# Fitting an antibody Fv to a KTSC domain-containing protein

A tryptophan on one of the target's helices stood out at this site, ringed by the light-chain loops of the starting antibody. The target was a KTSC domain-containing protein from a marine sediment metagenome, possibly just one domain of it.

Target sequence: MTIKEFEIQYALGSLSEYTKDQLAYDSDTSKGILIILSTDKNYSIRYRVAGNFNTPKEVLTKLSVDKDWYVKWRAIRHMSGDLNK

Starting Fv: VH: DVQLQESGPSLVKPSQTLSLTCSVTGDSIRFNFWSWIRKFPGNRLEYMGYVHHSDDIYYNPSLKSRISITRDTSKNQYYLDLNSVTTEDTATYYCANQSKEYWGQGTLVTVSA VL: DIVLTQSPATLSVTPGNSVSLSCRASQSVLNFLHWYQQKSHESPRLLIKAGSTRESGIPSRFSGSGSGTDFTLSINSVETEDFGMYFCQQVYYLPWTFGGGTKLEIK

Predicted structure:
Amino acid sequence: MTIKEFEIQYALGSLSEYTKDQLAYDSDTSKGILIILSTDKNYSIRYRVAGNFNTPKEVLTKLSVDKDWYVKWRAIRHMSGDLNK
Amino acid sequence: DVQLQESGPSLVKPSQTLSLTCSVTGDSIRFNFWSWIRKFPGNRLEYMGYVHHSDDIYYNPSLKSRISITRDTSKNQYYLDLNSVTTEDTATYYCANQSKEYWGQGTLVTVSA
Amino acid sequence: DIVLTQSPATLSVTPGNSVSLSCRASQSVLNFLHWYQQKSHESPRLLIKAGSTRESGIPSRFSGSGSGTDFTLSINSVETEDFGMYFCQQVYYLPWTFGGGTKLEIK
Repeated sequence: MTIKEFEIQYALGSLSEYTKDQLAYDSDTSKGILIILSTDKNYSIRYRVAGNFNTPKEVLTKLSVDKDWYVKWRAIRHMSGDLNK
Repeated sequence: DVQLQESGPSLVKPSQTLSLTCSVTGDSIRFNFWSWIRKFPGNRLEYMGYVHHSDDIYYNPSLKSRISITRDTSKNQYYLDLNSVTTEDTATYYCANQSKEYWGQGTLVTVSA
Repeated sequence: DIVLTQSPATLSVTPGNSVSLSCRASQSVLNFLHWYQQKSHESPRLLIKAGSTRESGIPSRFSGSGSGTDFTLSINSVETEDFGMYFCQQVYYLPWTFGGGTKLEIK
């Protein structure tokens, strides 16, 4: 899925939670898509973004102060090299 | 309101498998961390593991060869299997979702011949 | 595994007085520490998450402080309903681990 296709479908609200979860999980998902998903209202999507190795560092920094503690927990461990611990 | 309720046997013989069910109402188990925690006699608590999505499952290494946590999203239930139990596995078992601050009431499982 | 050492093991207090409960981690868990209360025959009740954030519905006499390895739960003006067990839990490193507990009892 191109970033342009994603932006249209995401703005329309036509992406299922399953599809968003799979895009946030997939190591091949573009940085642009990950940036957008990092602001999703569903904390489980933001949690997946926090664990994705393609997520930009500035996005991880923002997720490290997320209102949801699972998201914070994953982002901080990712930035600290502790994700597998 | 989210409710968690443990169910299963209260007595299990040594060498058998301890199997418990957590029934969840008020939220979907497709998301969040769904945990098993046990409290031994003498007030020691142990985190056993969690299930979060189909490919994000964690087991405490102290239990890794014996523990299995599974779920059935169509029934909104998740399960604990603990193999080859001994009397040292006697404890109160809780299912929990700590992000929503909900715990089941706990179920005492005694392992005795 | 991260070891959490709670002290004292038992704390006797007259209602109306204030107390502090200690939890020390064997290595830094940042602010990823929760405090629970557990009364006899009840499930644990979350009081404080992330070191200092009081849960909704928890009385303001409960407060948490500390980060890294040293954490404190404070109860200002203990009430009779506060007696019971108190546990800390670190939620940074897997497996997540609990302290051994502090029993708060009437003096």

All structures here were predicted, and every verdict on binding was computed from their interfaces rather than measured. Numbering runs sequentially along each chain, without an antibody numbering scheme. Antibody residues are labelled heavy-chain or light-chain, and all others belong to the target.

That tryptophan was W73, in a mostly helical patch with W69, K72, I76 and R77. The heavy chain lay across a neighbouring surface that included D21, Y25, Y43, Y47, R48 and Y70. Each candidate was built from the current lead and compared with it, beginning with the starting Fv.

## 1. Light-chain Y92→F

The binder was modified through light-chain Y92→F, in CDR-L3, and its predicted affinity held roughly steady. The tyrosine had lain against R77 and hydrogen-bonded to D82. Phenylalanine gave up both and leaned on I76, keeping the backbone hydrogen bond to W73, while a few heavy-chain contacts rearranged. The hydroxyl was apparently dispensable, but removing it brought no clear gain, so the starting Fv remained the current lead.

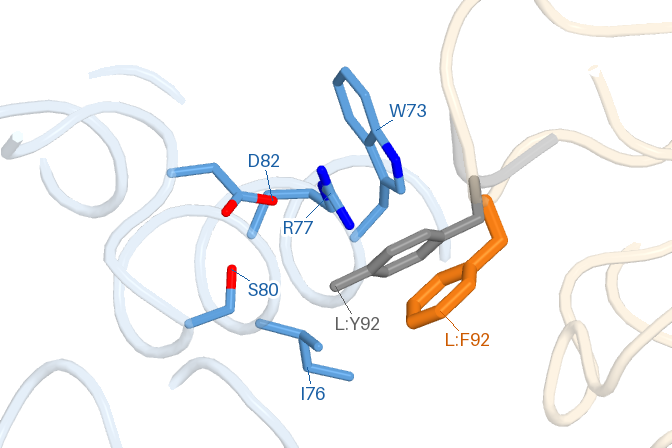
Light-chain Y92→F beside W73, I76, R77, S80 and D82, with the old side chain gray, the new one orange and target residues blue, as in every close-up. Throughout, dashed lines are the polar contacts of just the one model drawn; the text goes by what most predictions agree on, which may be fewer bonds.

## 2. Light-chain F32→L

For the light-chain F32→L variant, the predicted affinity declined sharply. This CDR-L1 phenylalanine had rested against K72, W73 and I76; with leucine, the complex could not be modelled reliably. Leucine is also hydrophobic, but its smaller, branched side chain probably could not replace a flat ring across those residues.

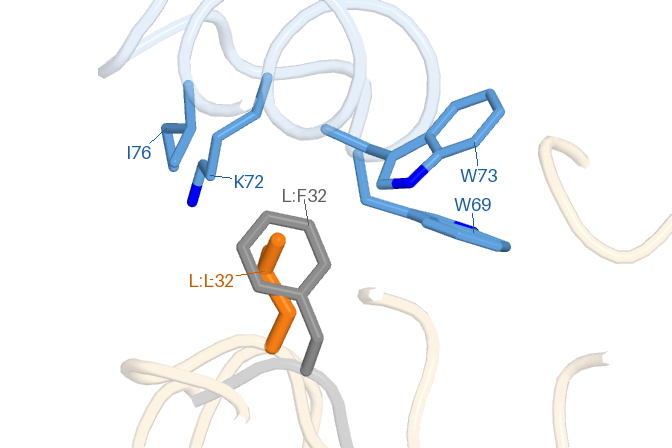
Light-chain F32→L with target W69, K72, W73 and I76.

## 3. Light-chain F32→Y

The light-chain F32→Y change seemed to hurt predicted binding, though less than leucine had. Tyrosine kept W73 and I76, but touched W69 in place of K72. Retaining the ring presumably preserved much of the fit, while the hydroxyl may have been awkward in such largely nonpolar surroundings.

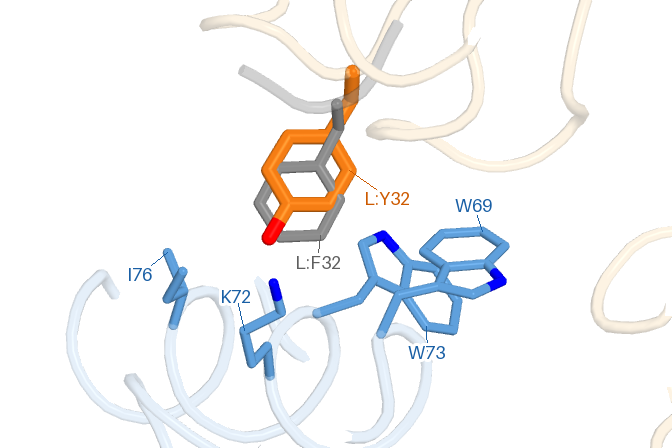
Light-chain F32→Y with target W69, K72, W73 and I76.

## 4. Light-chain Y92→W

With light-chain Y92→W, the binder's computed affinity fell. No trustworthy pose emerged to show what became of the tyrosine's contacts with W73, R77 and D82. Since phenylalanine had been tolerated, the bulk of the indole was a likelier cause than the missing hydroxyl.

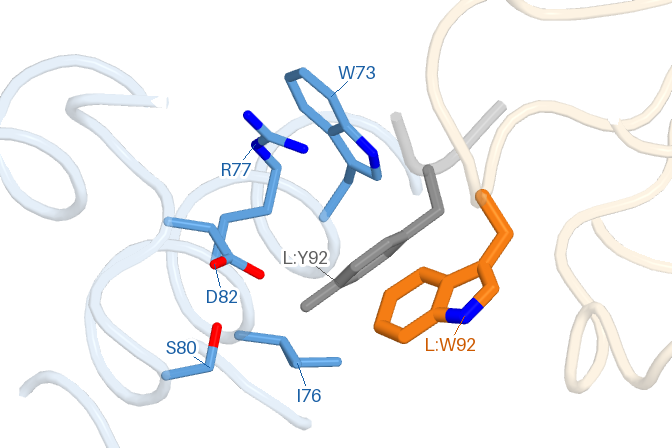
Light-chain Y92→W with target W73, I76, R77, S80 and D82.

## 5. Light-chain Y93→R

For the light-chain Y93→R variant, modelled affinity dropped steeply. The CDR-L3 tyrosine had lain along K85, in a target loop, and the arginine version had no dependable placement. An aromatic ring sits comfortably against a lysine, whereas a positive charge would plausibly be repelled by K85 and nearby R77.

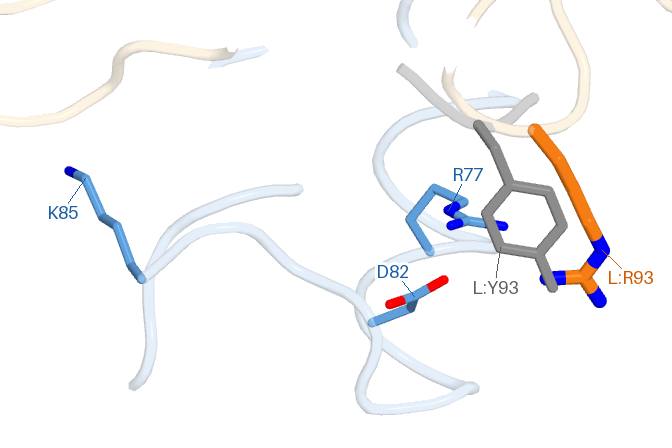
Light-chain Y93→R with target R77, D82 and K85.

## 6. Heavy-chain N32→G

The heavy-chain N32→G change appeared to weaken predicted binding. This CDR-H1 asparagine had nestled against Y43 and hydrogen-bonded to it, and with glycine the docking became uncertain. Glycine has no side chain to offer Y43 and may also have loosened the loop.

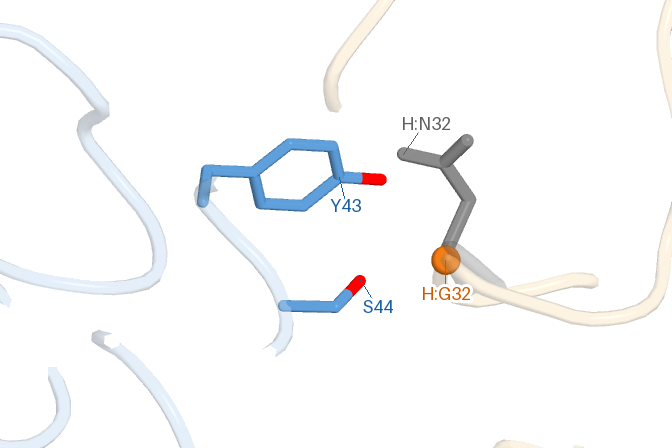
Heavy-chain N32→G with target Y43 and S44.

## 7. Heavy-chain F33→D

Heavy-chain F33→D was introduced into CDR-H1, and the predicted affinity rose. Phenylalanine had pressed against Y47 and Y70; aspartate instead formed a salt bridge with R48 and a hydrogen bond to Y70. Heavy-chain H52 also moved from Y47 to R48, and heavy-chain F31 from S44 to Y18.

Although the surrounding tyrosines made this spot look suited to a ring, a carboxylate that could satisfy both an arginine and a tyrosine hydroxyl was apparently the better match. This candidate became the current lead.

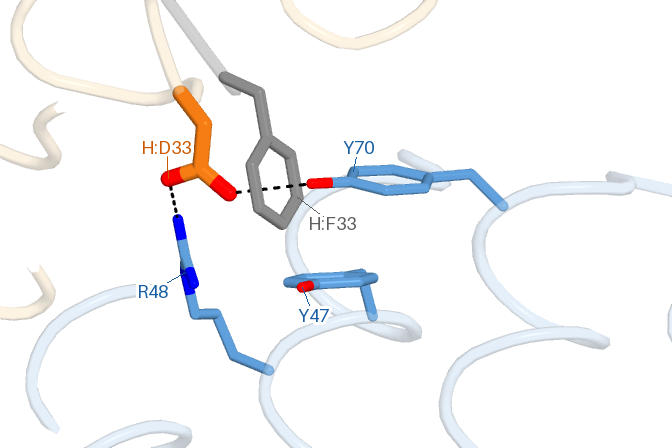
Heavy-chain F33→D with target Y47, R48 and Y70, the old binder laid onto the new pose.

## 8. Heavy-chain N32→R and light-chain Y92→S

For the variant combining heavy-chain N32→R and light-chain Y92→S, the computed affinity declined. The arginine hydrogen-bonded to Y43, where the asparagine in the current lead bonded to S44. The serine kept the backbone hydrogen bond to W73 but lost the tyrosine's packing against W73, I76 and R77. That loss was a plausible cause, although neither mutation was tested alone.

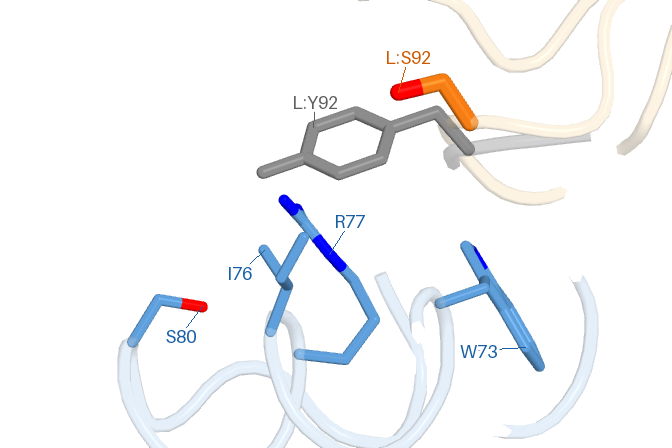
Light-chain Y92→S with target W73, I76, R77 and S80.

## 9. Heavy-chain H53→K and light-chain N31→D

Together, heavy-chain H53→K and light-chain N31→D seemed to help predicted binding. In CDR-L1, the asparagine had only grazed K72, and aspartate made a salt bridge with it. In CDR-H2, lysine traded the histidine's hydrogen bond to D21 for a place against Y25. The loop rearranged, with heavy-chain H52 and D55 taking up Y25 as heavy-chain S54 released it, and heavy-chain D56 losing a salt bridge to R74.

The new charge pair at K72 was an attractive explanation, but the credit could not be divided. Both mutations were carried into the new current lead.

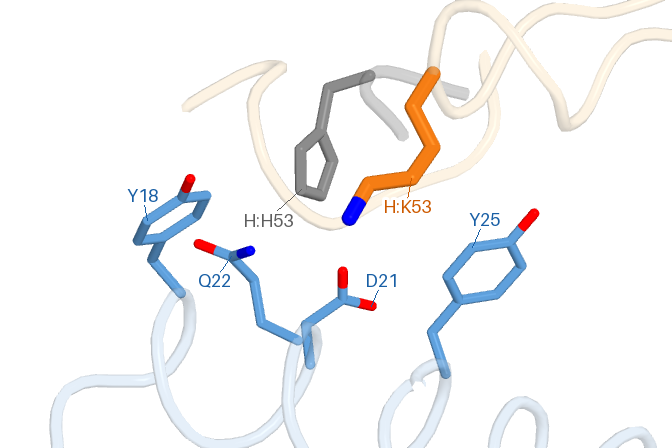
Heavy-chain H53→K with target Y18, D21, Q22 and Y25.

## 10. Light-chain F32→N

When the binder was altered through light-chain F32→N, its predicted affinity fell heavily. By now the phenylalanine touched W69 as well as K72, W73 and I76, and asparagine left no convincing model of the complex. Taken with leucine and tyrosine, this small polar residue suggested that the position needed both a ring and a nonpolar edge.

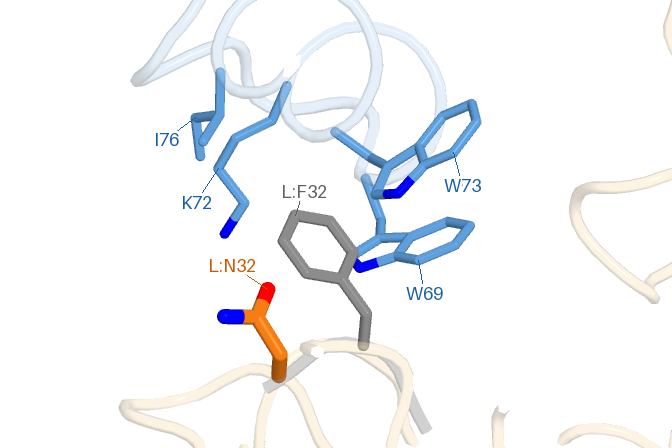
Light-chain F32→N with target W69, K72, W73 and I76.

## 11. Heavy-chain D56→S

For the heavy-chain D56→S variant, modelled affinity went down. Both residues lay against Y25 from CDR-H2, and the only contact lost was elsewhere, between heavy-chain S99 and Y43. The negative charge may have mattered near R48, but the contacts did not really explain the result.

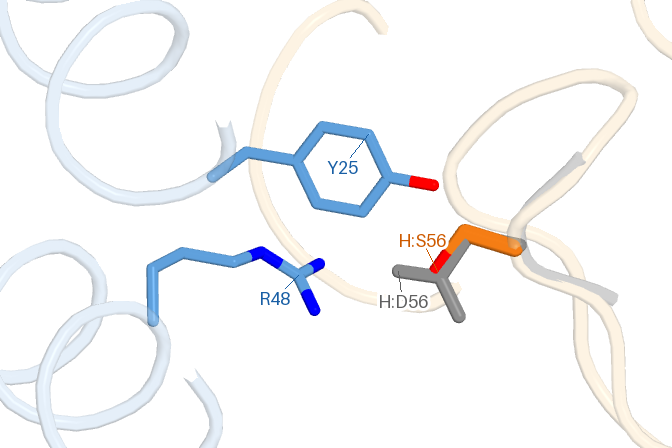
Heavy-chain D56→S with target Y25 and R48.

## 12. Light-chain H34→W

The light-chain H34→W change, in CDR-L1, looked very damaging to predicted binding. Tryptophan touched W69 just as histidine had, and the differences appeared across the interface. Heavy-chain D33 lost its salt bridge to R48, which heavy-chain D56 picked up, and heavy-chain H52 lost a hydrogen bond to D21. The larger ring may have disturbed how the two chains sat on the target.

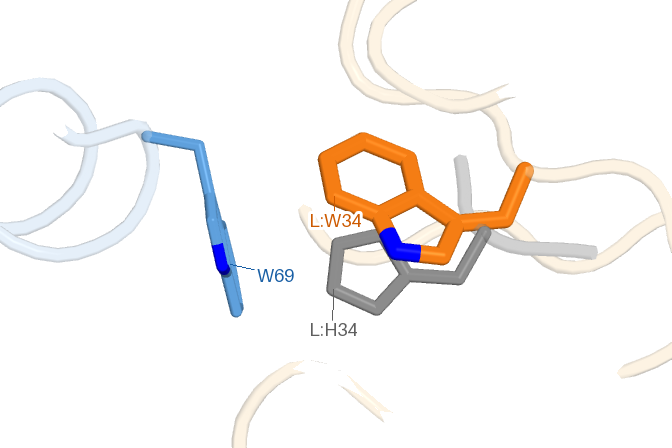
Light-chain H34→W with target W69.

## 13. Heavy-chain H52→W and light-chain K49→F

The binder was modified through heavy-chain H52→W and light-chain K49→F, and its computed affinity plunged. The CDR-H2 histidine had hydrogen-bonded to D21 and R48 while lying against Y25 and R48, and the framework lysine had flanked W69. The double mutant could not be placed with confidence. Tryptophan would struggle to reproduce that compact polar bridge, but either mutation could have been responsible.

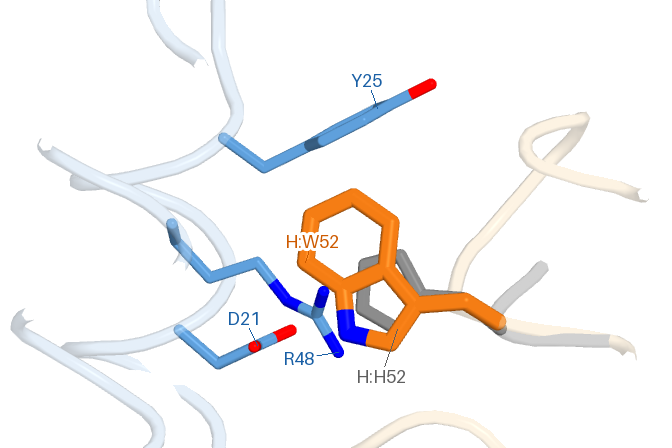
Heavy-chain H52→W with target D21, Y25 and R48, the variant laid onto the earlier design's pose.

## 14. Light-chain H34→I

For the light-chain H34→I variant, the predicted affinity declined greatly. Isoleucine still touched W69, but the binding pose shifted. Heavy-chain F31 left E17 for Q22, Y25 and R48, and heavy-chain N32 lost its hydrogen bond to S44. As with tryptophan, merely reaching W69 was not enough; histidine's particular shape or polarity probably helped keep the Fv in register.

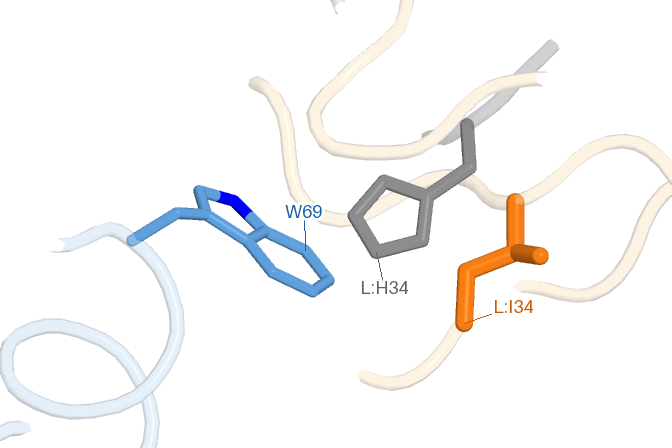
Light-chain H34→I with target W69.

## 15. Light-chain W96→V

The light-chain W96→V change seemed to hurt predicted binding badly. This CDR-L3 tryptophan had fitted against W69, Y70 and W73, and valine yielded no reliable complex. So short a side chain would likely leave a cavity in the middle of that aromatic cluster.

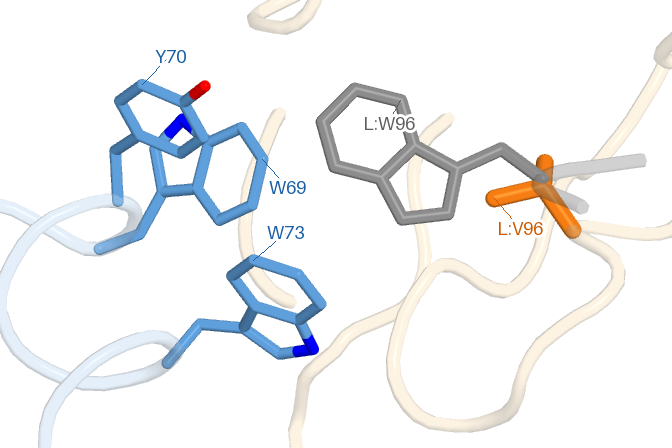
Light-chain W96→V with target W69, Y70 and W73.

## 16. Heavy-chain S99→K

With heavy-chain S99→K in CDR-H3, the binder's modelled affinity rose. Serine had touched Y43 and Y70 and hydrogen-bonded to Y43. Lysine gave up that bond but lay along Y43, W69 and Y70 and formed a salt bridge with D68. Heavy-chain F31 lost contact with D21, and heavy-chain N32 with S44.

Lysine's two-part chemistry probably suited the spot, with a hydrocarbon stem for the rings and a charged tip for the acid. This candidate became the current lead.

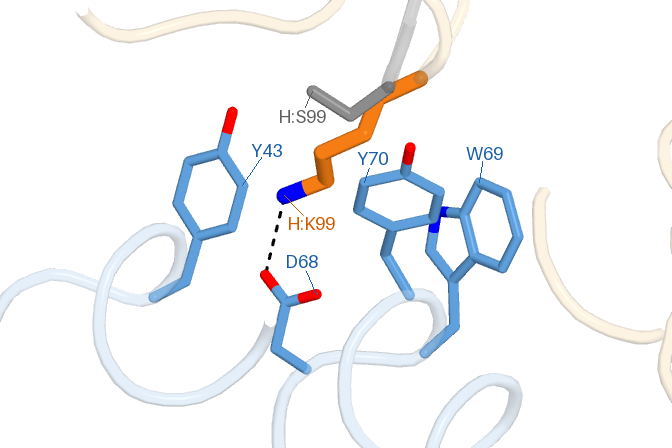
Heavy-chain S99→K with target Y43, D68, W69 and Y70.

## 17. Heavy-chain I57→F

For the heavy-chain I57→F variant, the predicted affinity was about unchanged. Neither side chain at this CDR-H2 position made lasting contact with the target, which probably explained the indifference. The mutation was not kept.

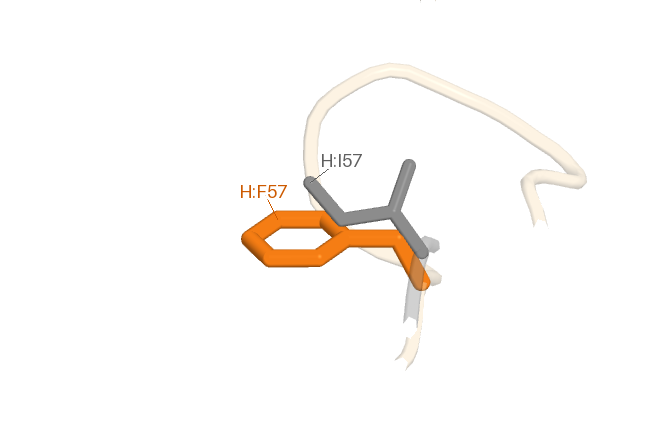
Heavy-chain I57→F, with no target residue near enough to be drawn.

## What the target wants from a binder

The best design was candidate 16, carrying heavy-chain F33→D, H53→K and S99→K with light-chain N31→D. Its interface was modelled with confidence, and its predicted binding was far better than that of the starting Fv.

Final Fv: VH: DVQLQESGPSLVKPSQTLSLTCSVTGDSIRFNDWSWIRKFPGNRLEYMGYVHKSDDIYYNPSLKSRISITRDTSKNQYYLDLNSVTTEDTATYYCANQKKEYWGQGTLVTVSA VL: DIVLTQSPATLSVTPGNSVSLSCRASQSVLDFLHWYQQKSHESPRLLIKAGSTRESGIPSRFSGSGSGTDFTLSINSVETEDFGMYFCQQVYYLPWTFGGGTKLEIK

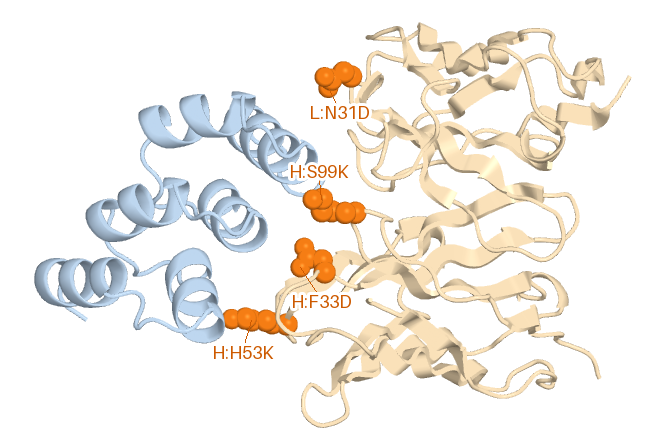
The whole final complex, with the target pale blue, the binder pale orange and side chains that differ from the start as orange spheres.

The predictions favored a closely fitted aromatic core around W69 and W73: phenylalanine at light-chain 32, tryptophan at light-chain 96 and histidine at light-chain 34. Light-chain 92 accepted tyrosine or phenylalanine, and light-chain 93 favored its tyrosine beside K85.

Around that core, they favored complementary charges, with aspartate at heavy-chain 33 for R48 and Y70, and lysine at heavy-chain 99 for D68. Light-chain D31 paired with K72, and heavy-chain K53 reached D21 in the final model, though these two were only tested together. Heavy-chain N32, H52 and D56 were worth retaining, with less certainty for the histidine, which was never changed alone.

The predictions argued against shrinking the core aromatics, adding a hydroxyl at light-chain 32, putting tryptophan at light-chain 34 or 92, or placing a positive charge beside K85. The designs that advanced left the aromatic core intact and matched the target charges around it.